Side-chain replacements at a nanobody interface

The target was an ABM domain-containing protein from Sphaeroforma arctica JP610: MSSKQLITILPYYKVKNNGADDMRKVMNDGVEIVHANEPGCLFFSFIVNGNEVFVREGYASADAVKKHMVNCGALAVKFLESADLVKCEMHGPKKELDQLGETLQVFNPAYWYEEGLVHLQ

The starting binder was a 125-residue nanobody: QVQLVESGGGSVQAGGSLRLSCAASGRTDSIELMAWFRQAPGKERENVAVITVEDDHTYYAESVKGRFTISRDNAKNTVYLQMNSLKPEDTAVYYCAALGDDPDDSGDPVDIDYWGQGTQVTVSS

The site was mostly helical. One stretch of the target offered nonpolar surface at Met69, Val70, Ala74, Val77 and Leu80, flanked by charged Lys66, Lys67, Lys78 and Glu81. Another ran from Glu102 and Thr103 in a loop to helical Gln105 and Val106. Residues are numbered sequentially along each chain, without an antibody scheme. All structures and effects were computed, and none was measured by experiment.

In the first step, with L99F and I112Y in CDR3, the predicted association with the target deteriorated sharply. The binder's Leu99 had rested against the target's Met69, whereas Phe99 met Val106. Ile112 had fitted against the target's Lys66, Val70 and Thr103, but tyrosine found no lasting partner, and binder Val110 lost its backbone hydrogen bond to Lys66. The two rings may have displaced the loop. The starting design remained the running best.

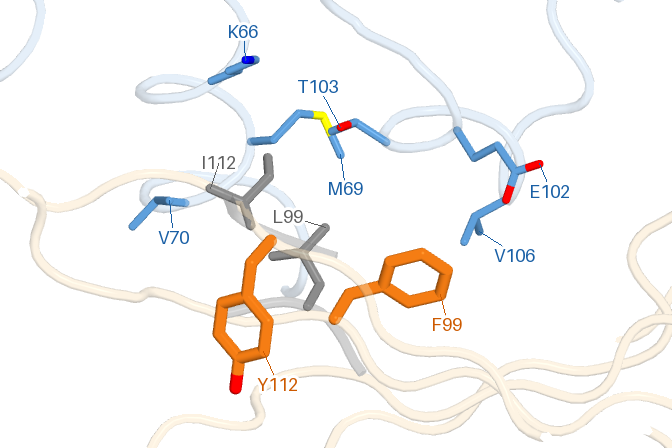
L99F and I112Y are shown with old side chains in gray, new ones in orange, and target residues, including Met69, Val70 and Val106, in blue. Dashes in these pictures mark polar contacts in a single prediction; a bond that most other predictions lack is treated as absent in the text.

Binding under E32F in CDR1 and D101L in CDR3 was predicted to improve. The binder's Glu32 had only grazed the target's Val70, while Phe32 lay against both Met69 and Val70. Position 101 touched Val70 before and after. An aromatic ring plausibly suited this nonpolar patch better than a carboxylate, which is costly to strip of water. Both replacements entered the running best.

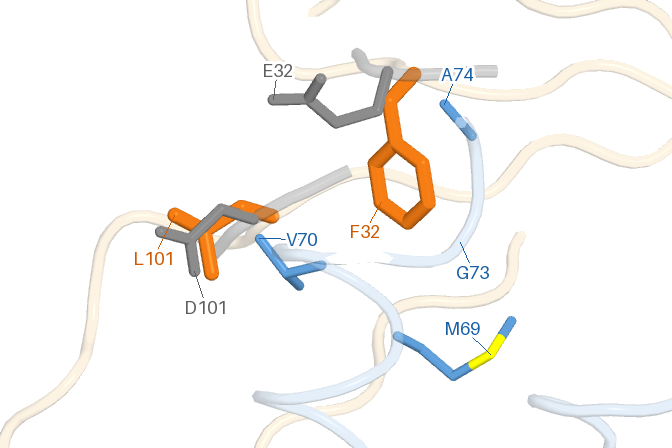
E32F and D101L are shown with target Met69, Val70, Gly73 and Ala74.

For the binder carrying T52I and Y59W in CDR2, the modelled association was disfavored relative to the running best. Ile52 kept threonine's contacts with the target's Ala74 and Val77 and added Lys78, and Trp59 met Leu80 as tyrosine had. However, binder Leu33 left Ala74 and Val77, and binder Val50 left Val106. The added bulk may have lifted these neighbors away, and the pair was dropped.

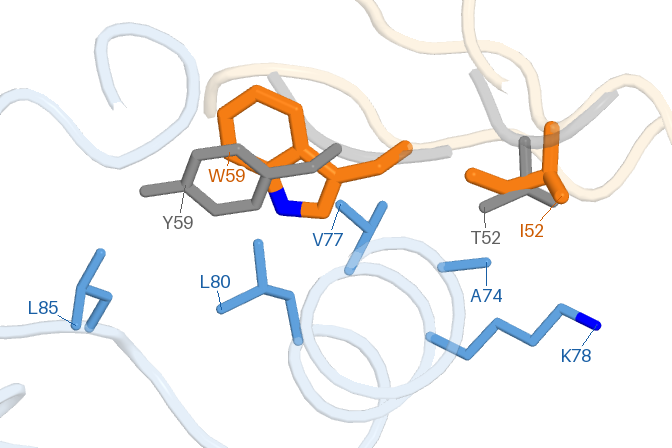
T52I and Y59W are shown with target Ala74, Val77, Lys78 and Leu80.

There was reason to expect that T58R in CDR2 and I112H in CDR3 made binding much weaker. The variant could not be placed reliably on the target, so its contacts were unknown. Binder Thr58 had merely brushed the target's Glu81, while Ile112 had engaged Lys66, Val70 and Thr103, a setting that a polar histidine might suit poorly. Neither replacement was kept.

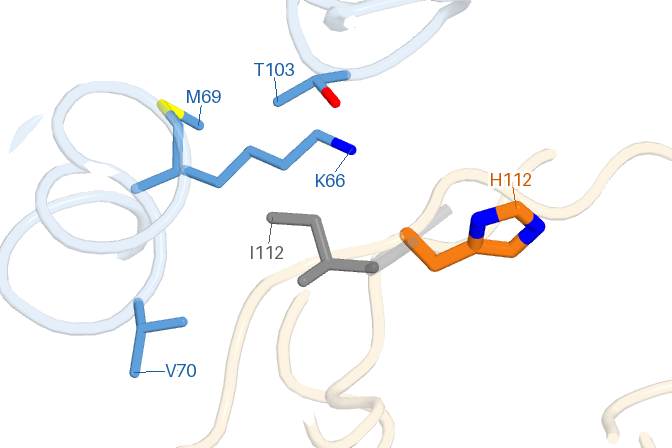
I112H is shown with target Lys66, Met69, Val70 and Thr103.

On the matter of L33H in CDR1 and L99T in CDR3, predicted binding suffered badly. Again no dependable arrangement emerged. The binder's Leu33 had covered the target's Ala74 and Val77, and Leu99 had lightly touched Met69 and Thr103. Both replacements brought polar groups toward largely nonpolar surface, a possible cause of the decline, and both were discarded.

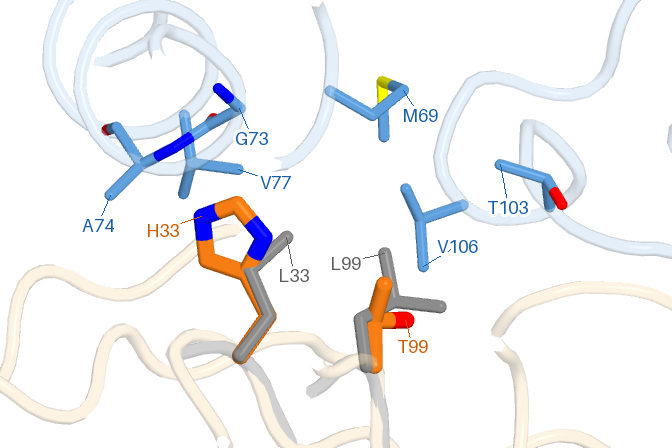
L33H and L99T, laid onto the earlier design's pose, are shown with target Met69, Ala74, Val77 and Thr103.

Introducing T58Y and L99I greatly decreased the binder's computed affinity. Tyr58 skimmed the target's Glu81 just as threonine had. Ile99 sat more firmly against the target's Met69, and binder Phe32 and Ile112 also gained contacts. These changes did not explain the loss, and the running best stood.

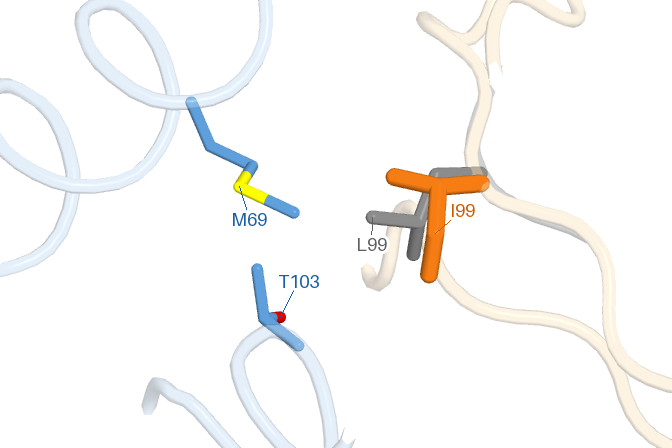
L99I is shown with target Met69 and Thr103.

With L33M and D111T, the latter in CDR3, the modelled association seemed to deteriorate severely. Binder Met33 kept the target's Val77 but exchanged Ala74 for Gly73. Asp111 had formed a salt bridge with the target's Lys66, whereas Thr111 lay against Met69 and Val70. Binder Val110 lost its backbone hydrogen bond to Lys66, and Ile112 left Lys66 and Thr103. This suggested an unfavorable shift of CDR3, and the pair was set aside.

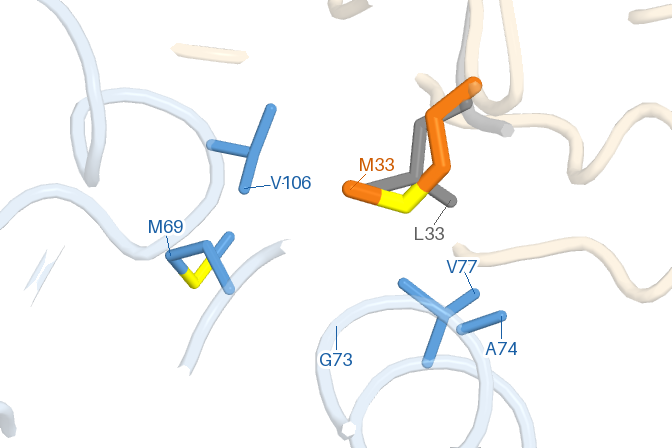
L33M is shown with target Gly73, Ala74 and Val77.

Binding under F32E and D111R was predicted to be heavily impaired. No trustworthy model of the complex resulted. The first replacement removed the binder's ring from the target's Met69 and Val70, and the second put a positive charge where Asp111 had paired with the target's Lys66. Either could have been responsible, and neither was retained.

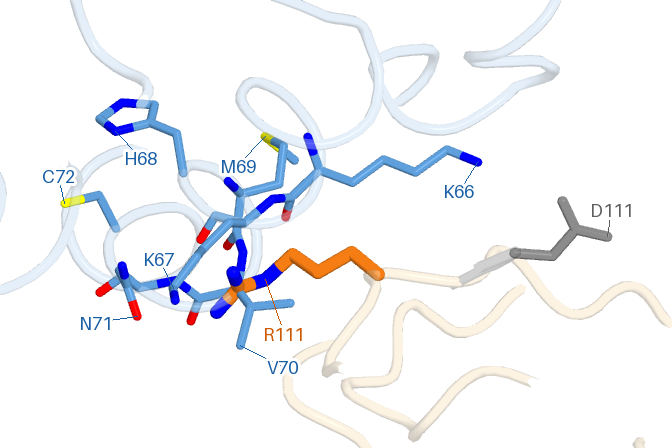
D111R, laid onto the earlier design's pose, is shown with target Lys66, Lys67, Met69 and Val70.

For the binder carrying P109G and I112L in CDR3, the computed association was less favorable than for the running best. Pro109 had scarcely reached the target's Asp63, and glycine made no persistent contact. Leu112 kept isoleucine's partners, the target's Lys66, Val70 and Thr103. The contacts thus offered little explanation, although glycine may have loosened the loop. The running best was unchanged.

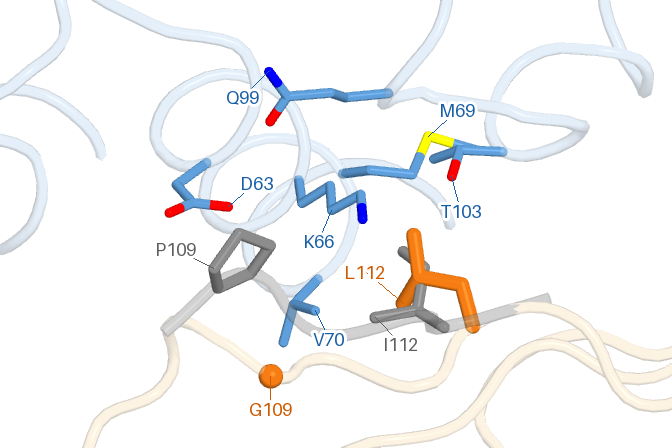
P109G and I112L are shown with target Asp63, Lys66, Val70 and Thr103.

There was reason to expect that L101D and D113V in CDR3 made binding stronger. The binder's restored Asp101 touched the target's Val70, as leucine had. Asp113 had lain against the target's Thr103 and negatively charged Glu102, while Val113 kept the Glu102 contact without the like charge. Relief of repulsion was a plausible reason for the gain, which came even though binder Ile112 left Lys66. Both replacements were carried forward.

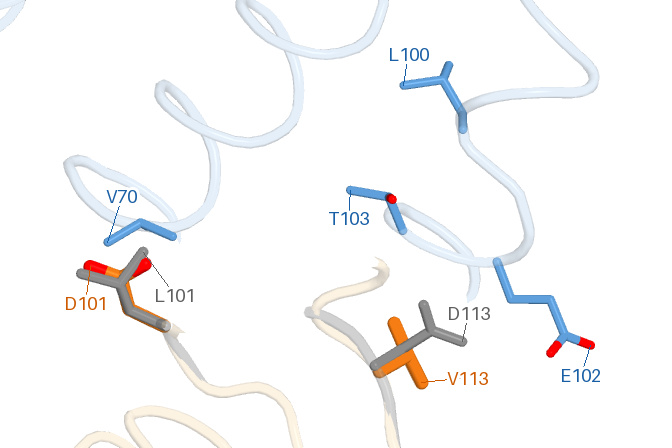
L101D and D113V are shown with target Val70, Glu102 and Thr103.

On the matter of D55E in CDR2 and P109E in CDR3, predicted binding was essentially unaffected. Binder position 55 had no regular partner with either acid, and Glu109 only grazed the target's Lys66, where proline had made no lasting contact. Both positions seemed peripheral in this design, and the running best was retained.

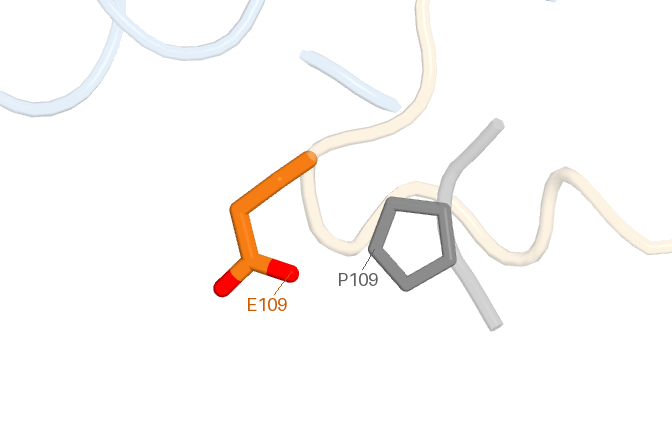
P109E is shown with the old binder laid onto the new pose and no target residue near enough to draw.

Introducing F32S and I112G decreased the expected affinity by a wide margin. Binder Ser32 only brushed the target's Val70 and Ala74, where phenylalanine had covered Met69 and Val70. Ile112 by now had no stable target contact, and neither did glycine. Loss of the ring was the more visible cause, though glycine might also have unsettled CDR3. The pair was rejected.

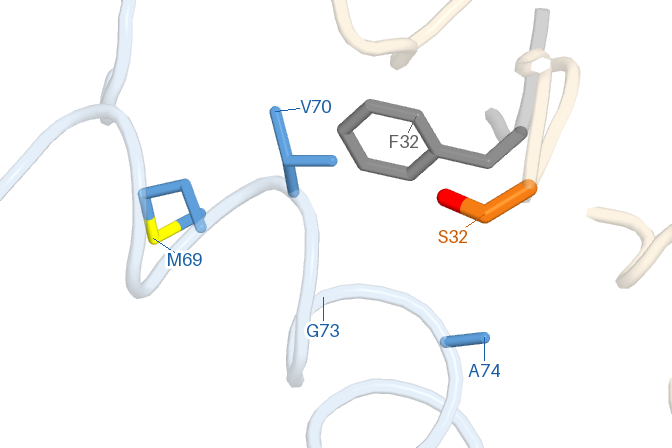
F32S is shown with target Met69, Val70, Gly73 and Ala74.

With Y59I and D111W, the predicted association deteriorated greatly. The complex could not be modelled with confidence. Binder Tyr59 had lain against the target's Leu80 and Leu85, and Asp111 had been in slight contact with Lys66. Isoleucine may have been a poor substitute for the flat ring, or tryptophan too large beside the helix. Neither was adopted.

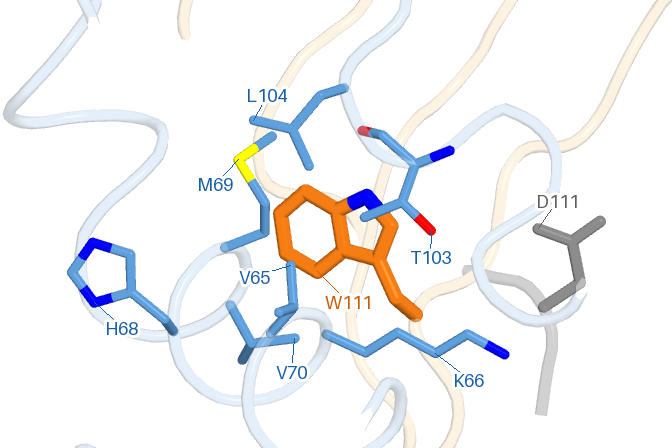
D111W, laid onto the earlier design's pose, is shown with target Lys66, Met69, Val70 and Thr103.

Binding under L99W and D111G was predicted to be stronger. Binder Leu99 had met the target's Val106, whereas Trp99 spanned Met69 and Val106 and hydrogen-bonded to the backbone of Thr103. Tryptophan's ring NH can donate such a bond, which the leucine, phenylalanine and isoleucine side chains cannot. Gly111 exchanged aspartate's faint contact with the target's Lys66 for a hydrogen bond between the two backbones, perhaps because it allowed a closer approach. The pair joined the running best, with their separate contributions unresolved.

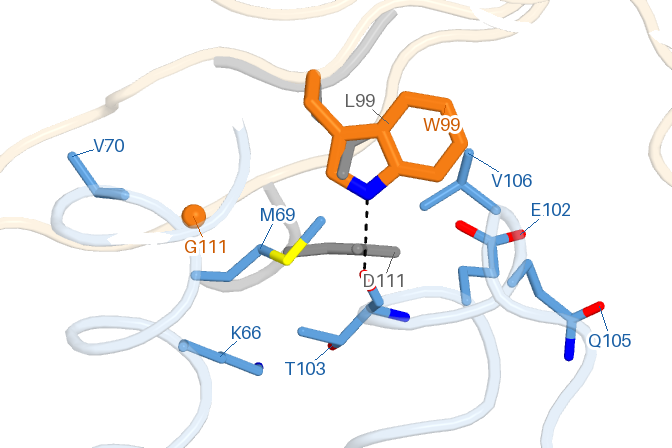
L99W and D111G are shown with target Lys66, Met69, Thr103 and Val106.

For the binder carrying Y59F and P109Y, the modelled association was on par with the running best. Phe59 kept the target's Leu80, suggesting that tyrosine's hydroxyl mattered little. Tyr109 only skimmed the target's Lys67, where proline had rested against Lys67 and Val70. Binder Asp108 lost its salt bridge to Lys67, while framework Phe37 gained contact with the target's Val106, perhaps in compensation. The replacements were not kept.

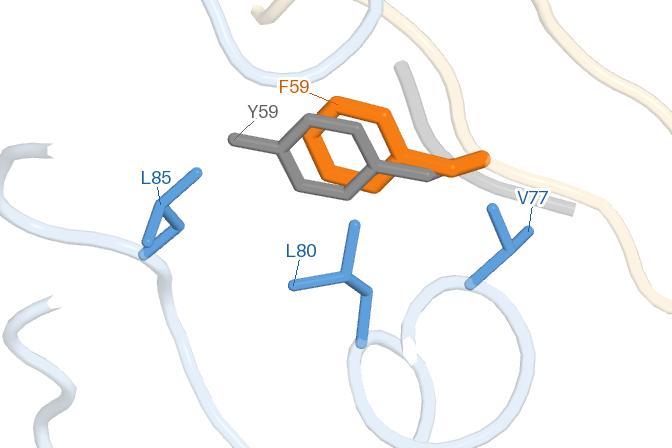
Y59F is shown with target Val77, Leu80 and Leu85.

There was reason to expect that F32P and Y59L made binding far weaker. Binder Leu59 still met the target's Leu80, but Pro32 gave up the ring's hold on Met69 and Val70 and just grazed Val70 and Ala74. Binder Asp101 also left Val70, and Asp108 and Pro109 lost their interactions with Lys67. Removing the ring may have loosened this whole side of the interface. The running best stood.

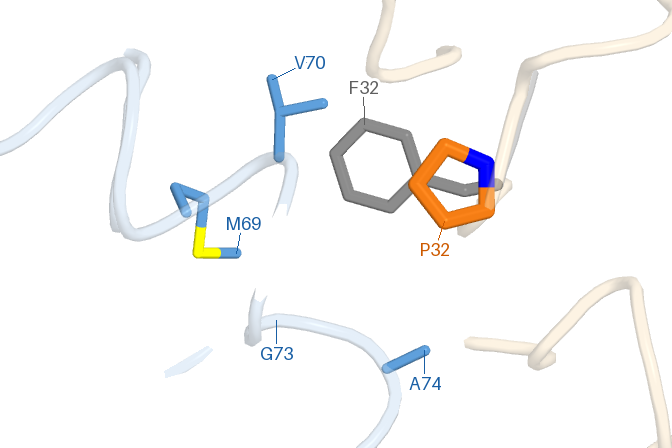
F32P is shown with target Met69, Val70, Gly73 and Ala74.

The best design overall carried E32F, L99W, D111G and D113V, and was predicted to bind far better than the start, with a confidently modelled interface. Its sequence was: QVQLVESGGGSVQAGGSLRLSCAASGRTDSIFLMAWFRQAPGKERENVAVITVEDDHTYYAESVKGRFTISRDNAKNTVYLQMNSLKPEDTAVYYCAAWGDDPDDSGDPVGIVYWGQGTQVTVSS

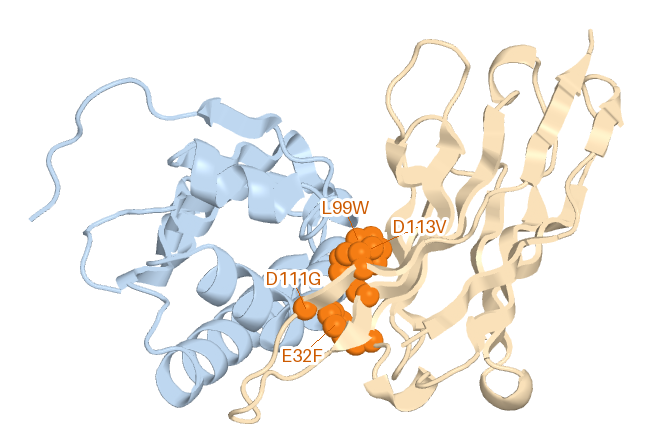
The whole final complex is shown with the target in pale blue, the binder in pale orange and the side chains that differ from the start as orange spheres.

Since replacements came in pairs, the preferences at single positions remained inferences. The predictions favored covering the target's nonpolar surface with binder Phe32 over Met69 and Val70, Leu33 over Ala74 and Val77, and tyrosine or phenylalanine at 59 against Leu80. In CDR3 they favored Trp99, which joined Met69 and Val106 with a hydrogen bond to Thr103, glycine at 111 beside Lys66, and uncharged valine at 113 beside Glu102. Around these, binder Val50 and Thr52 met Val77, His57 hydrogen-bonded to Glu81, framework Trp115 did so to Glu102, and Asp108 paired with Lys67.

The predictions disfavored variants that lost the ring at binder position 32, put an aliphatic residue at 59, or placed threonine, arginine or tryptophan at 111. Every variant that altered Leu33, Thr58 or Ile112 also fared worse, although the last two made little or no target contact in the final design. Positions 55 and 109 tolerated some change, but offered no predicted gain.